The starting design is a 90-residue helical minibinder that rests its first two helices against a bacterial 4-carboxymuconolactone decarboxylase. All structures and binding effects here come from computation, not measurement.

Target sequence: MSDSLPDDALERGLANRRKILGDAWVDRSVGNANTLNVEFQRLITCYAWDSIWSRPGLDPRTRRIMVLAITASMGRWEEFELHVRTGLQAPADAPDAAALDLDTIREVLLQTAVYAGVPAGNTGMAIVLKVLAALDRSPPKADFWSGEPAA

Starting binder: SLSKPEKALLIMRRQADRVENAEDEEEAKFYLDAAEAAYDQFALEALYGDEKDEDHKKKVEELKEIFDEWKANPKDPRKRAKKVRKVLNQ

Modelled complex:
């Protein structure tokens, strides 16, 4: 006798994970399953990706913003980078994909610097710039003194 | 239109090219690190994405060796970028 997790929770959790992190990421995680890690992967799929991400109290974009703030504050940089990249790649016209823009990421890092420390803000900014370059993007130059885009 | 792994290859090439034109070692390292992030996306899409290509899978393995060496010994980003560009130009 086995199975401590309901099939519906696993299916909902995988569906949410695909919407937030992308099909290739999930297919890699599923394809890498082995006897050591599969029960952990089933647990996080149900416990995090269904039990939290299916809750109606916050929309998916707000949940991703919280993940950015938490991971940057704790120095969980691999998870921070993953959510920056997948948030920037997400289709803006699909609300359940939790798309992010650079203005929002800037605000997260500004608030993180105040509440969790400037070094966390610095590291987060460097990672975002790296992710943007890896997406063939560059934010416009700005004038330091005015804060406005350069002409 | 370009597939997701093809887009990642083009971005990787552009970042590797920017290493050659970098003003200093810090900038060269930044662009090689960006090329590595594009490689991670390429490998993800080539191995687990919808559009599979055997030449892409071969490139994943060749580039993996180069980027593993970069991670282990992050020296001479221009030499590393030349190796990356050589694989991409095959």
């Amino acid at each position: 006798m086995s199975d401590s997790l309901p099939d519906d929770a696993l299916e909902r959790g995988l569906a949410n994970r695909r919407k937030i992190l992308g099909d290739a990421w999930v297919d890699r995680s599923v394809g890498n399953a082995n006897t050591l890690n599969v029960e952990f992967q089933r647990l996080i799929t149900c416990y995090a990706w269904d039990s939290i991400w299916s809750r109606p109290g916050l929309d998916p974009r707000t949940r991703r913003i919280m993940v950015l703030a938490i991971t940057a504050s704790m120095g969980r940089w691999e998870e921070f980078e993953l959510h920056v990249r997948t948030g920037l790649q997400a289709p803006a016209d699909a609300p359940d994909a939790a798309a992010l823009d650079l203005d929002t990421i800037r605000e997260v890092l500004l608030q993180t610097a105040v509440y969790a420390g400037v070094p966390a803000g610095n590291t987060g900014m460097a990672i975002v710039l790296k992710v943007l370059a890896a997406l063939d993007r560059s934010p416009p130059k700005a004038d330091f003194w005015s804060g406005e885009p350069a002409a | 239109s370009l597939s997701k792994p093809e887009k990642a290859l083009l971005i990787m090439r552009r970042q590797a090219d920017r290493v050659e034109n970098a003003e200093d070692e810090e900038e060269a390292k930044f662009y090689l690190d960006a090329a590595e992030a594009a490689y991670d996306q390429f490998a993800l899409e080539a191995l687990y994405g919808d559009e599979k290509d055997e030449d892409h899978k071969k490139k994943v393995e060749e580039l993996k060796e180069i980027f593993d060496e970069w991670k282990a010994n992050p020296k001479d980003p221009r030499k590393r970028a030349k190796k990356v560009r050589k694989v991409l130009n095959q």

On the binder's helix 1, I11 packs against target A134, L135 and D136, R14 forms a salt bridge with D136, and Q15 hydrogen-bonds to the backbone of target A133. On helix 2, F30 lies against target L129, K130 and A133, and Q41 hydrogen-bonds to target R85. Farther along, binder L44 and Y48 cover a patch around target A24 and R28.

Each round makes substitutions in the template, meaning the best binder so far.

## Round 1: A38V and N89D

A38, on helix 2, grazes target A134, while N89, on helix 4, has no steady contact. Against the template, the pair is predicted to bind more strongly, and both substitutions are kept. V38 now packs against A134 and D89 stays uninvolved, so valine's extra nonpolar bulk is the likelier cause, though it is not tested alone.

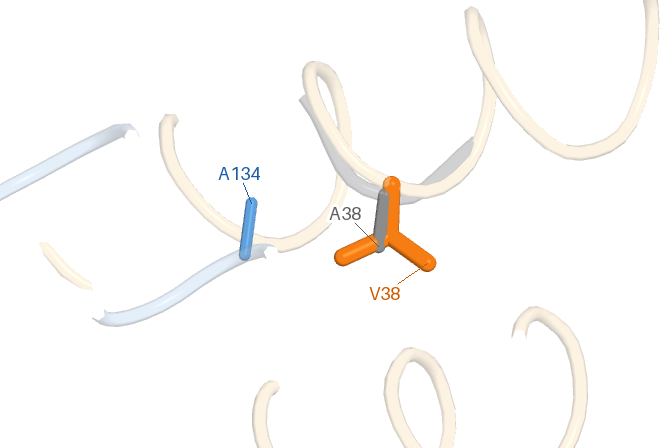
A38V beside target A134, with the old side chain gray, the new one orange and the target blue. Each close-up shows one of several predicted models, with close polar atoms joined by dashes; some don't hold up in repeat predictions, and the text doesn't count them.

## Round 2: D33L and Q41A

On helix 2, D33 brushes target K130 and Q41 rests against target R85. Carrying these substitutions, the binder is greatly impaired in predicted binding, and the template stands. No reliable pose emerges to explain why, although alanine plausibly falls short of R85.

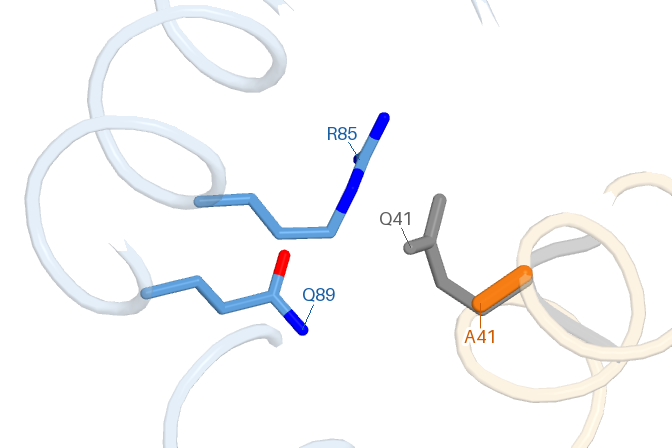
Q41A, laid onto the earlier design's pose, with target R85 and Q89.

## Round 3: K7E and Q41M

K7, on helix 1, has no steady partner, and Q41 leans on target R85. There is reason to expect that this pair strengthens binding, and it enters the template. E7 makes no lasting contact, but M41 reaches target A134 and L135 as well as R85. Flexible, nonpolar methionine probably suits the space between those residues and arginine's hydrocarbon stem.

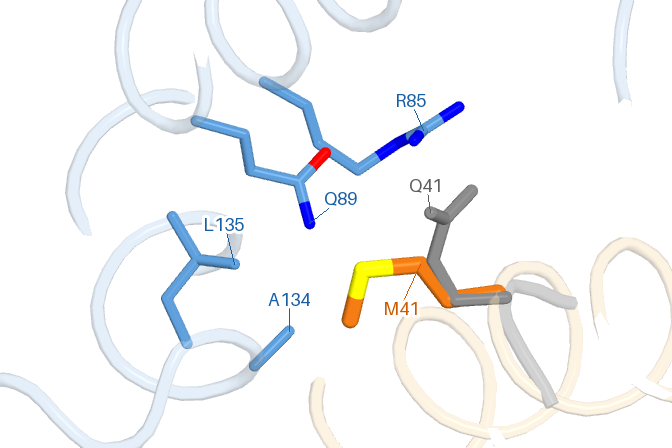
Q41M with target R85, Q89, A134 and L135.

## Round 4: I11T and F30Y

In the template, I11 touches target D136, and F30 covers target L129, K130 and A133. The predicted affinity of this variant trails the template's by a wide margin, so it is dropped. T11 only skims the surface. Y30 hydrogen-bonds to the L129 backbone but loses K130, while binder A34 gains contact with A133. The lost packing may outweigh these gains.

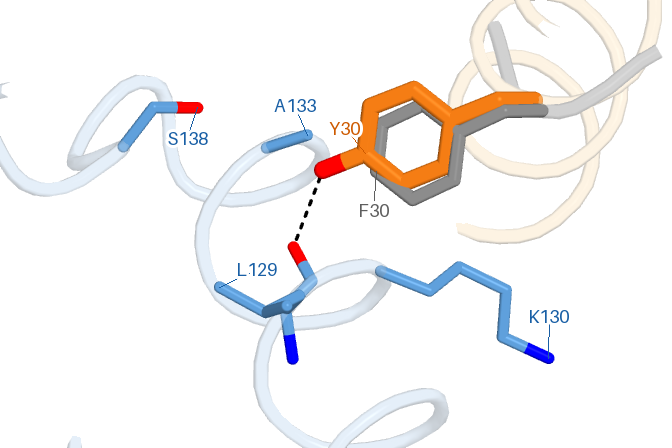
F30Y with target L129, K130, A133 and S138.

## Round 5: F30V and G49I

F30 lies across target L129, K130 and A133, and G49, in a binder loop, grazes target A24. Modelled binding is far weaker than the template's, and neither change is kept. The variant cannot be placed with confidence. Valine may be too small to replace the ring, or isoleucine may strain a loop suited to glycine.

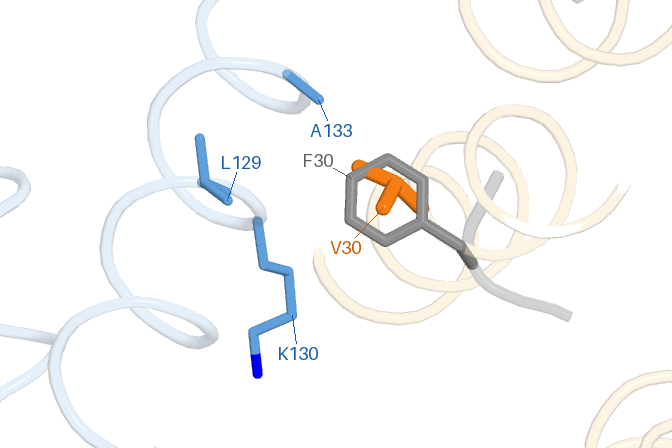
F30V with target L129, K130 and A133.

## Round 6: I11F and V38I

Binder I11 sits against target D136, and V38 against target A134. With both enlarged, the binder is severely impaired in computed binding, and the template is unchanged. Crowding around A134 is a reasonable guess, but there is no dependable pose to check it against.

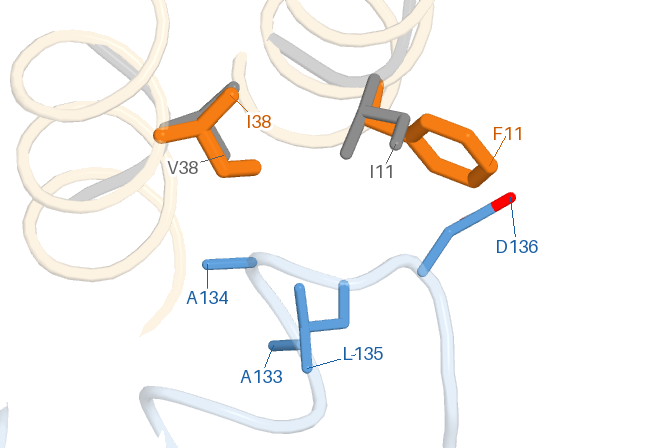
I11F and V38I, laid onto the earlier design's pose, with target A133, A134, L135 and D136.

## Round 7: F30Y and M41L

F30 meets target L129, K130 and A133, while M41 spans target R85, A134 and L135. These substitutions are expected to make binding much weaker, and are discarded. Y30 again trades K130 for a hydrogen bond to the L129 backbone, and L41 retains only R85, perhaps for lack of reach. Tyrosine now features in two large losses, though never alone.

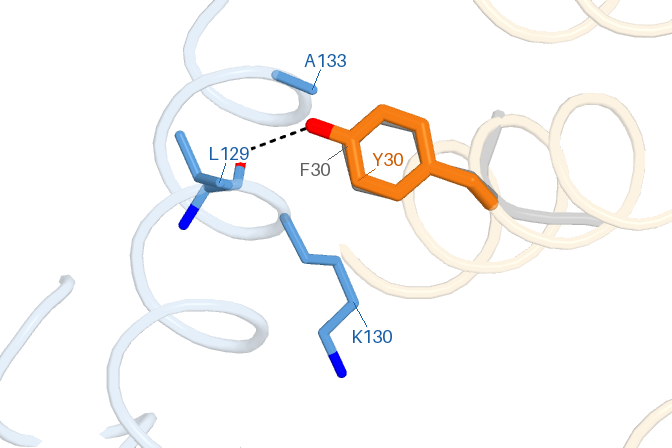
F30Y with target L129, K130 and A133.

## Round 8: M41W and L44I

M41 links target R85 with A134 and L135, and L44 nestles against target A24, W25 and R28. The computed affinity falls far below that of the template, which stays. I44 keeps the same partners and binder A34 picks up target A133, but W41 merely brushes target R85 and Q89. Tryptophan seems too bulky to settle where methionine does.

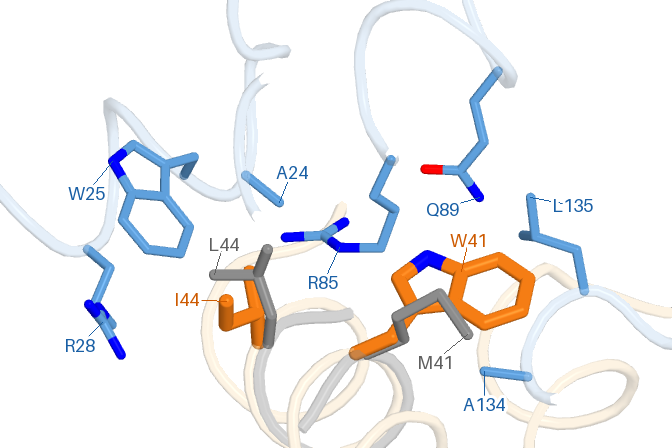
L44I and M41W with target A24, W25, R28, R85, Q89, A134 and L135.

## Round 9: R18H and M41Y

R18, on helix 1, lightly touches target D136, and M41 contacts target R85, A134 and L135. Beside the template, this variant is predicted to be a far weaker binder, and it is set aside. H18 has no steady contact, and Y41 lies on target R85 and Q89 without A134 or L135. A rigid ring may be unable to follow methionine's path, though losing the arginine could also matter.

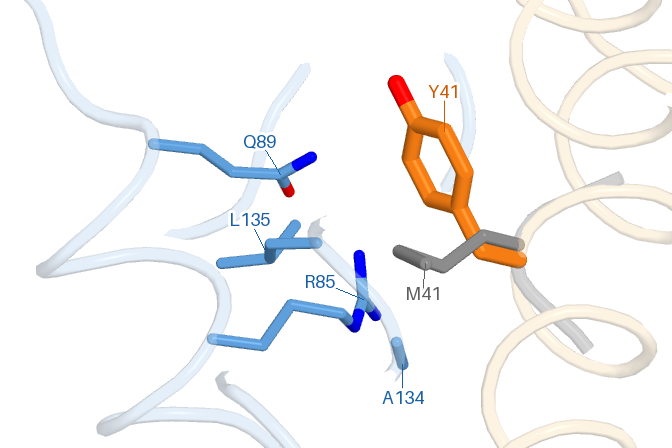
M41Y with target R85, Q89, A134 and L135.

## Round 10: I11V and Q15N

On helix 1, I11 contacts target D136 and Q15 hydrogen-bonds to the backbone of target A133. Carrying both shorter side chains, the binder is improved in predicted binding and becomes the template. V11 packs against target A134 as well as D136, and N15 preserves the hydrogen bond. Smaller residues may let the helix sit more snugly.

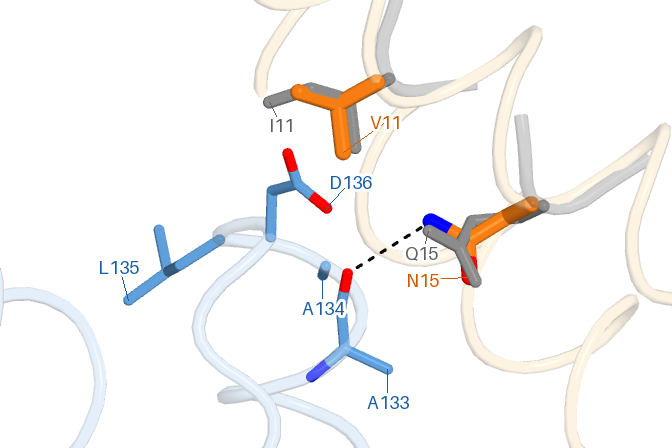
I11V and Q15N with target A133, A134, L135 and D136.

## Round 11: N15L and V38A

N15 bonds to the backbone of target A133, and V38 rests on target A134. There is reason to expect weaker binding from this pair, so the template holds. L15 touches A133, but its side chain cannot hydrogen-bond, and A38 still meets A134 with less bulk. A salt bridge that the template makes between binder R18 and target D136 also disappears. Any of these could contribute.

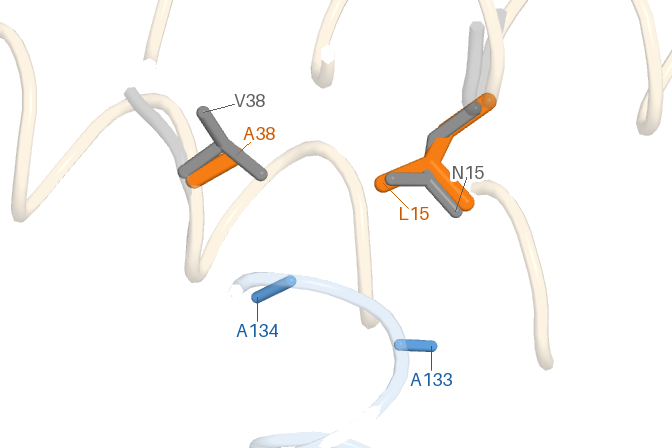
N15L and V38A with target A133 and A134.

## Round 12: E45L and G49D

E45, on helix 2, and the loop residue G49 both make glancing contact with target A24. The modelled affinity lags far behind the template's, and the pair is rejected. No trustworthy pose is found. Both variants that replace G49 fare this way, suggesting that the loop needs glycine, but each carries a second change.

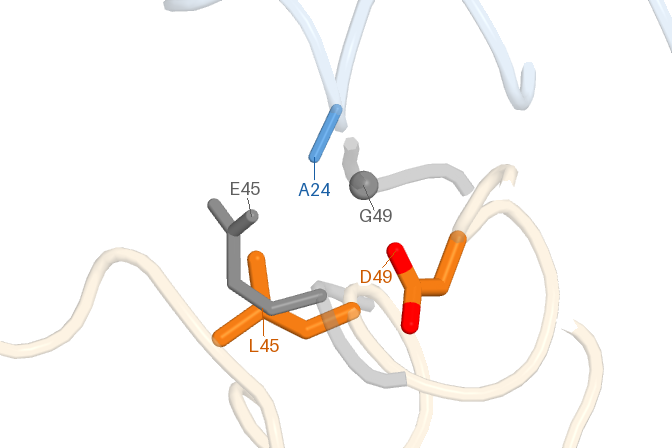
E45L and G49D with target A24.

## Round 13: K29F and E45D

On helix 2, K29 has no steady contact and E45 just reaches target A24. Relative to the template, predicted binding is weaker, and neither substitution is retained. F29 finds no partner and D45 still grazes A24, so the contacts do not explain the loss.

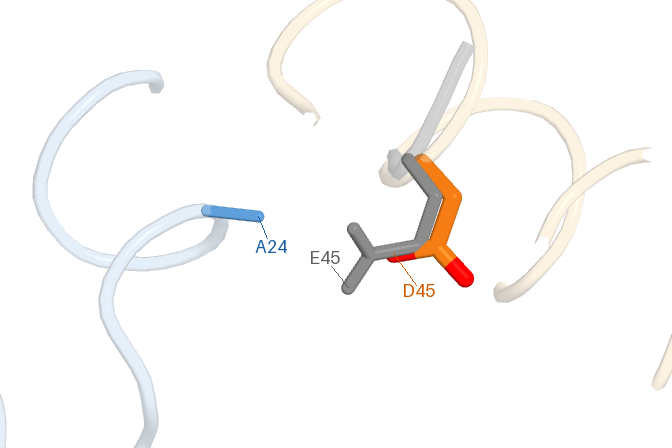
E45D with target A24.

## Round 14: N15K and L44E

N15 holds the backbone of target A133, and L44 packs against target A24, W25 and R28. With these substitutions, the binder is greatly impaired in expected binding, and the template remains. K15 keeps the hydrogen bond and forms a salt bridge with target D136, while binder R18 loses its own. Binder L2 gains contact with target L135. E44 loses R28 despite their opposite charges, and placing a carboxylate against nonpolar A24 and W25 is probably costly.

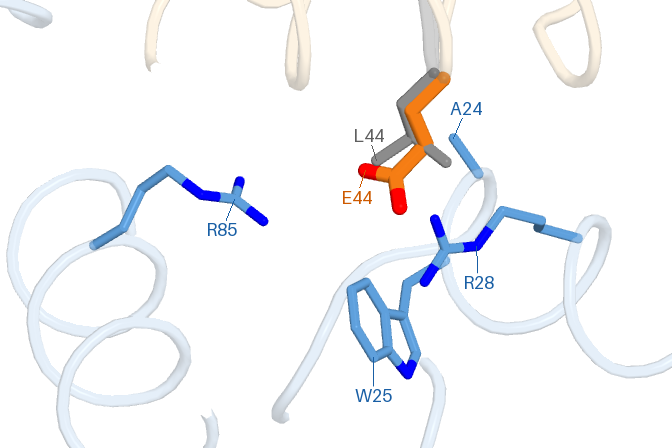
L44E with target A24, W25, R28 and R85.

## Round 15: R13E and A37D

R13, on helix 1, has no steady contact, and A37, on helix 2, skims target E81, K130 and A134. The predicted affinity falls far short of the template's, so the pair is dropped. The pose is too uncertain to read. Aspartate may be repelled by E81, or the charge reversal at position 13 may unsettle the binder itself.

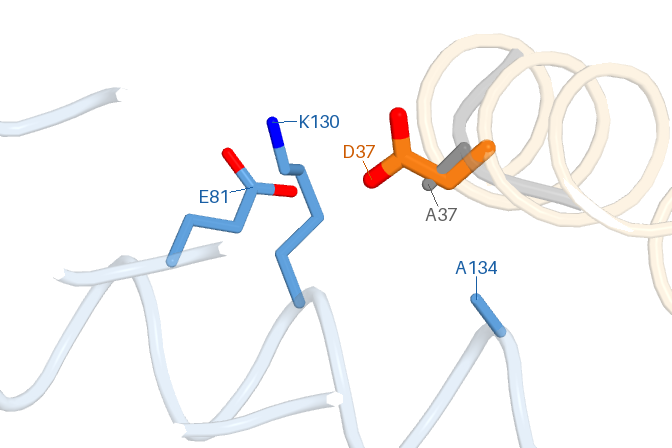
A37D with target E81, K130 and A134.

## What the target wants

The best design is the template from round 10, carrying K7E, I11V, Q15N, A38V, Q41M and N89D. It is predicted to bind far better than the start, and its interface is modelled with confidence.

Final binder: SLSKPEEALLVMRRNADRVENAEDEEEAKFYLDAAEAVYDMFALEALYGDEKDEDHKKKVEELKEIFDEWKANPKDPRKRAKKVRKVLDQ

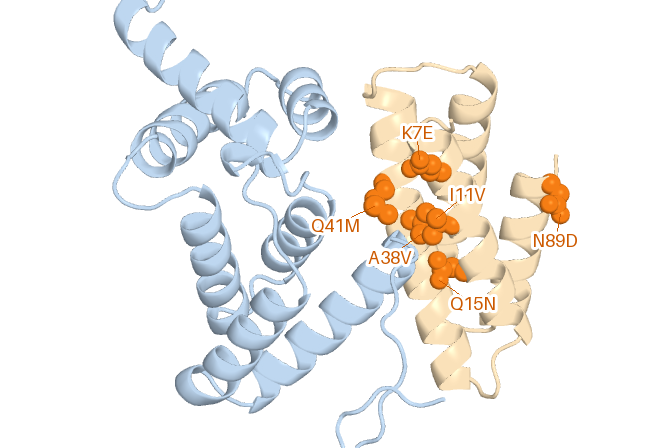
The final complex, with the target pale blue, the binder pale orange and side chains that differ from the start as orange spheres.

Because the substitutions come in pairs, preferences at single positions are inferences. The predictions favor closely fitted nonpolar side chains around target A133 to L135: valine at binder positions 11 and 38, and methionine at 41, the only residue tried there that joins target R85 to A134 and L135. Binder F30 and A34 extend this surface over A133, while L44 and Y48 cover the patch around target A24 and R28. The favored polar contacts come from helix 1, with N15 bonding to the A133 backbone and R14 and R18 pairing with target D136.

The predictions disfavor variants with rings at binder positions 11 or 41, acidic residues at 37 or 44, or replacements for F30 or G49. Overall, they favor preserving snug packing over trading it for an extra polar contact.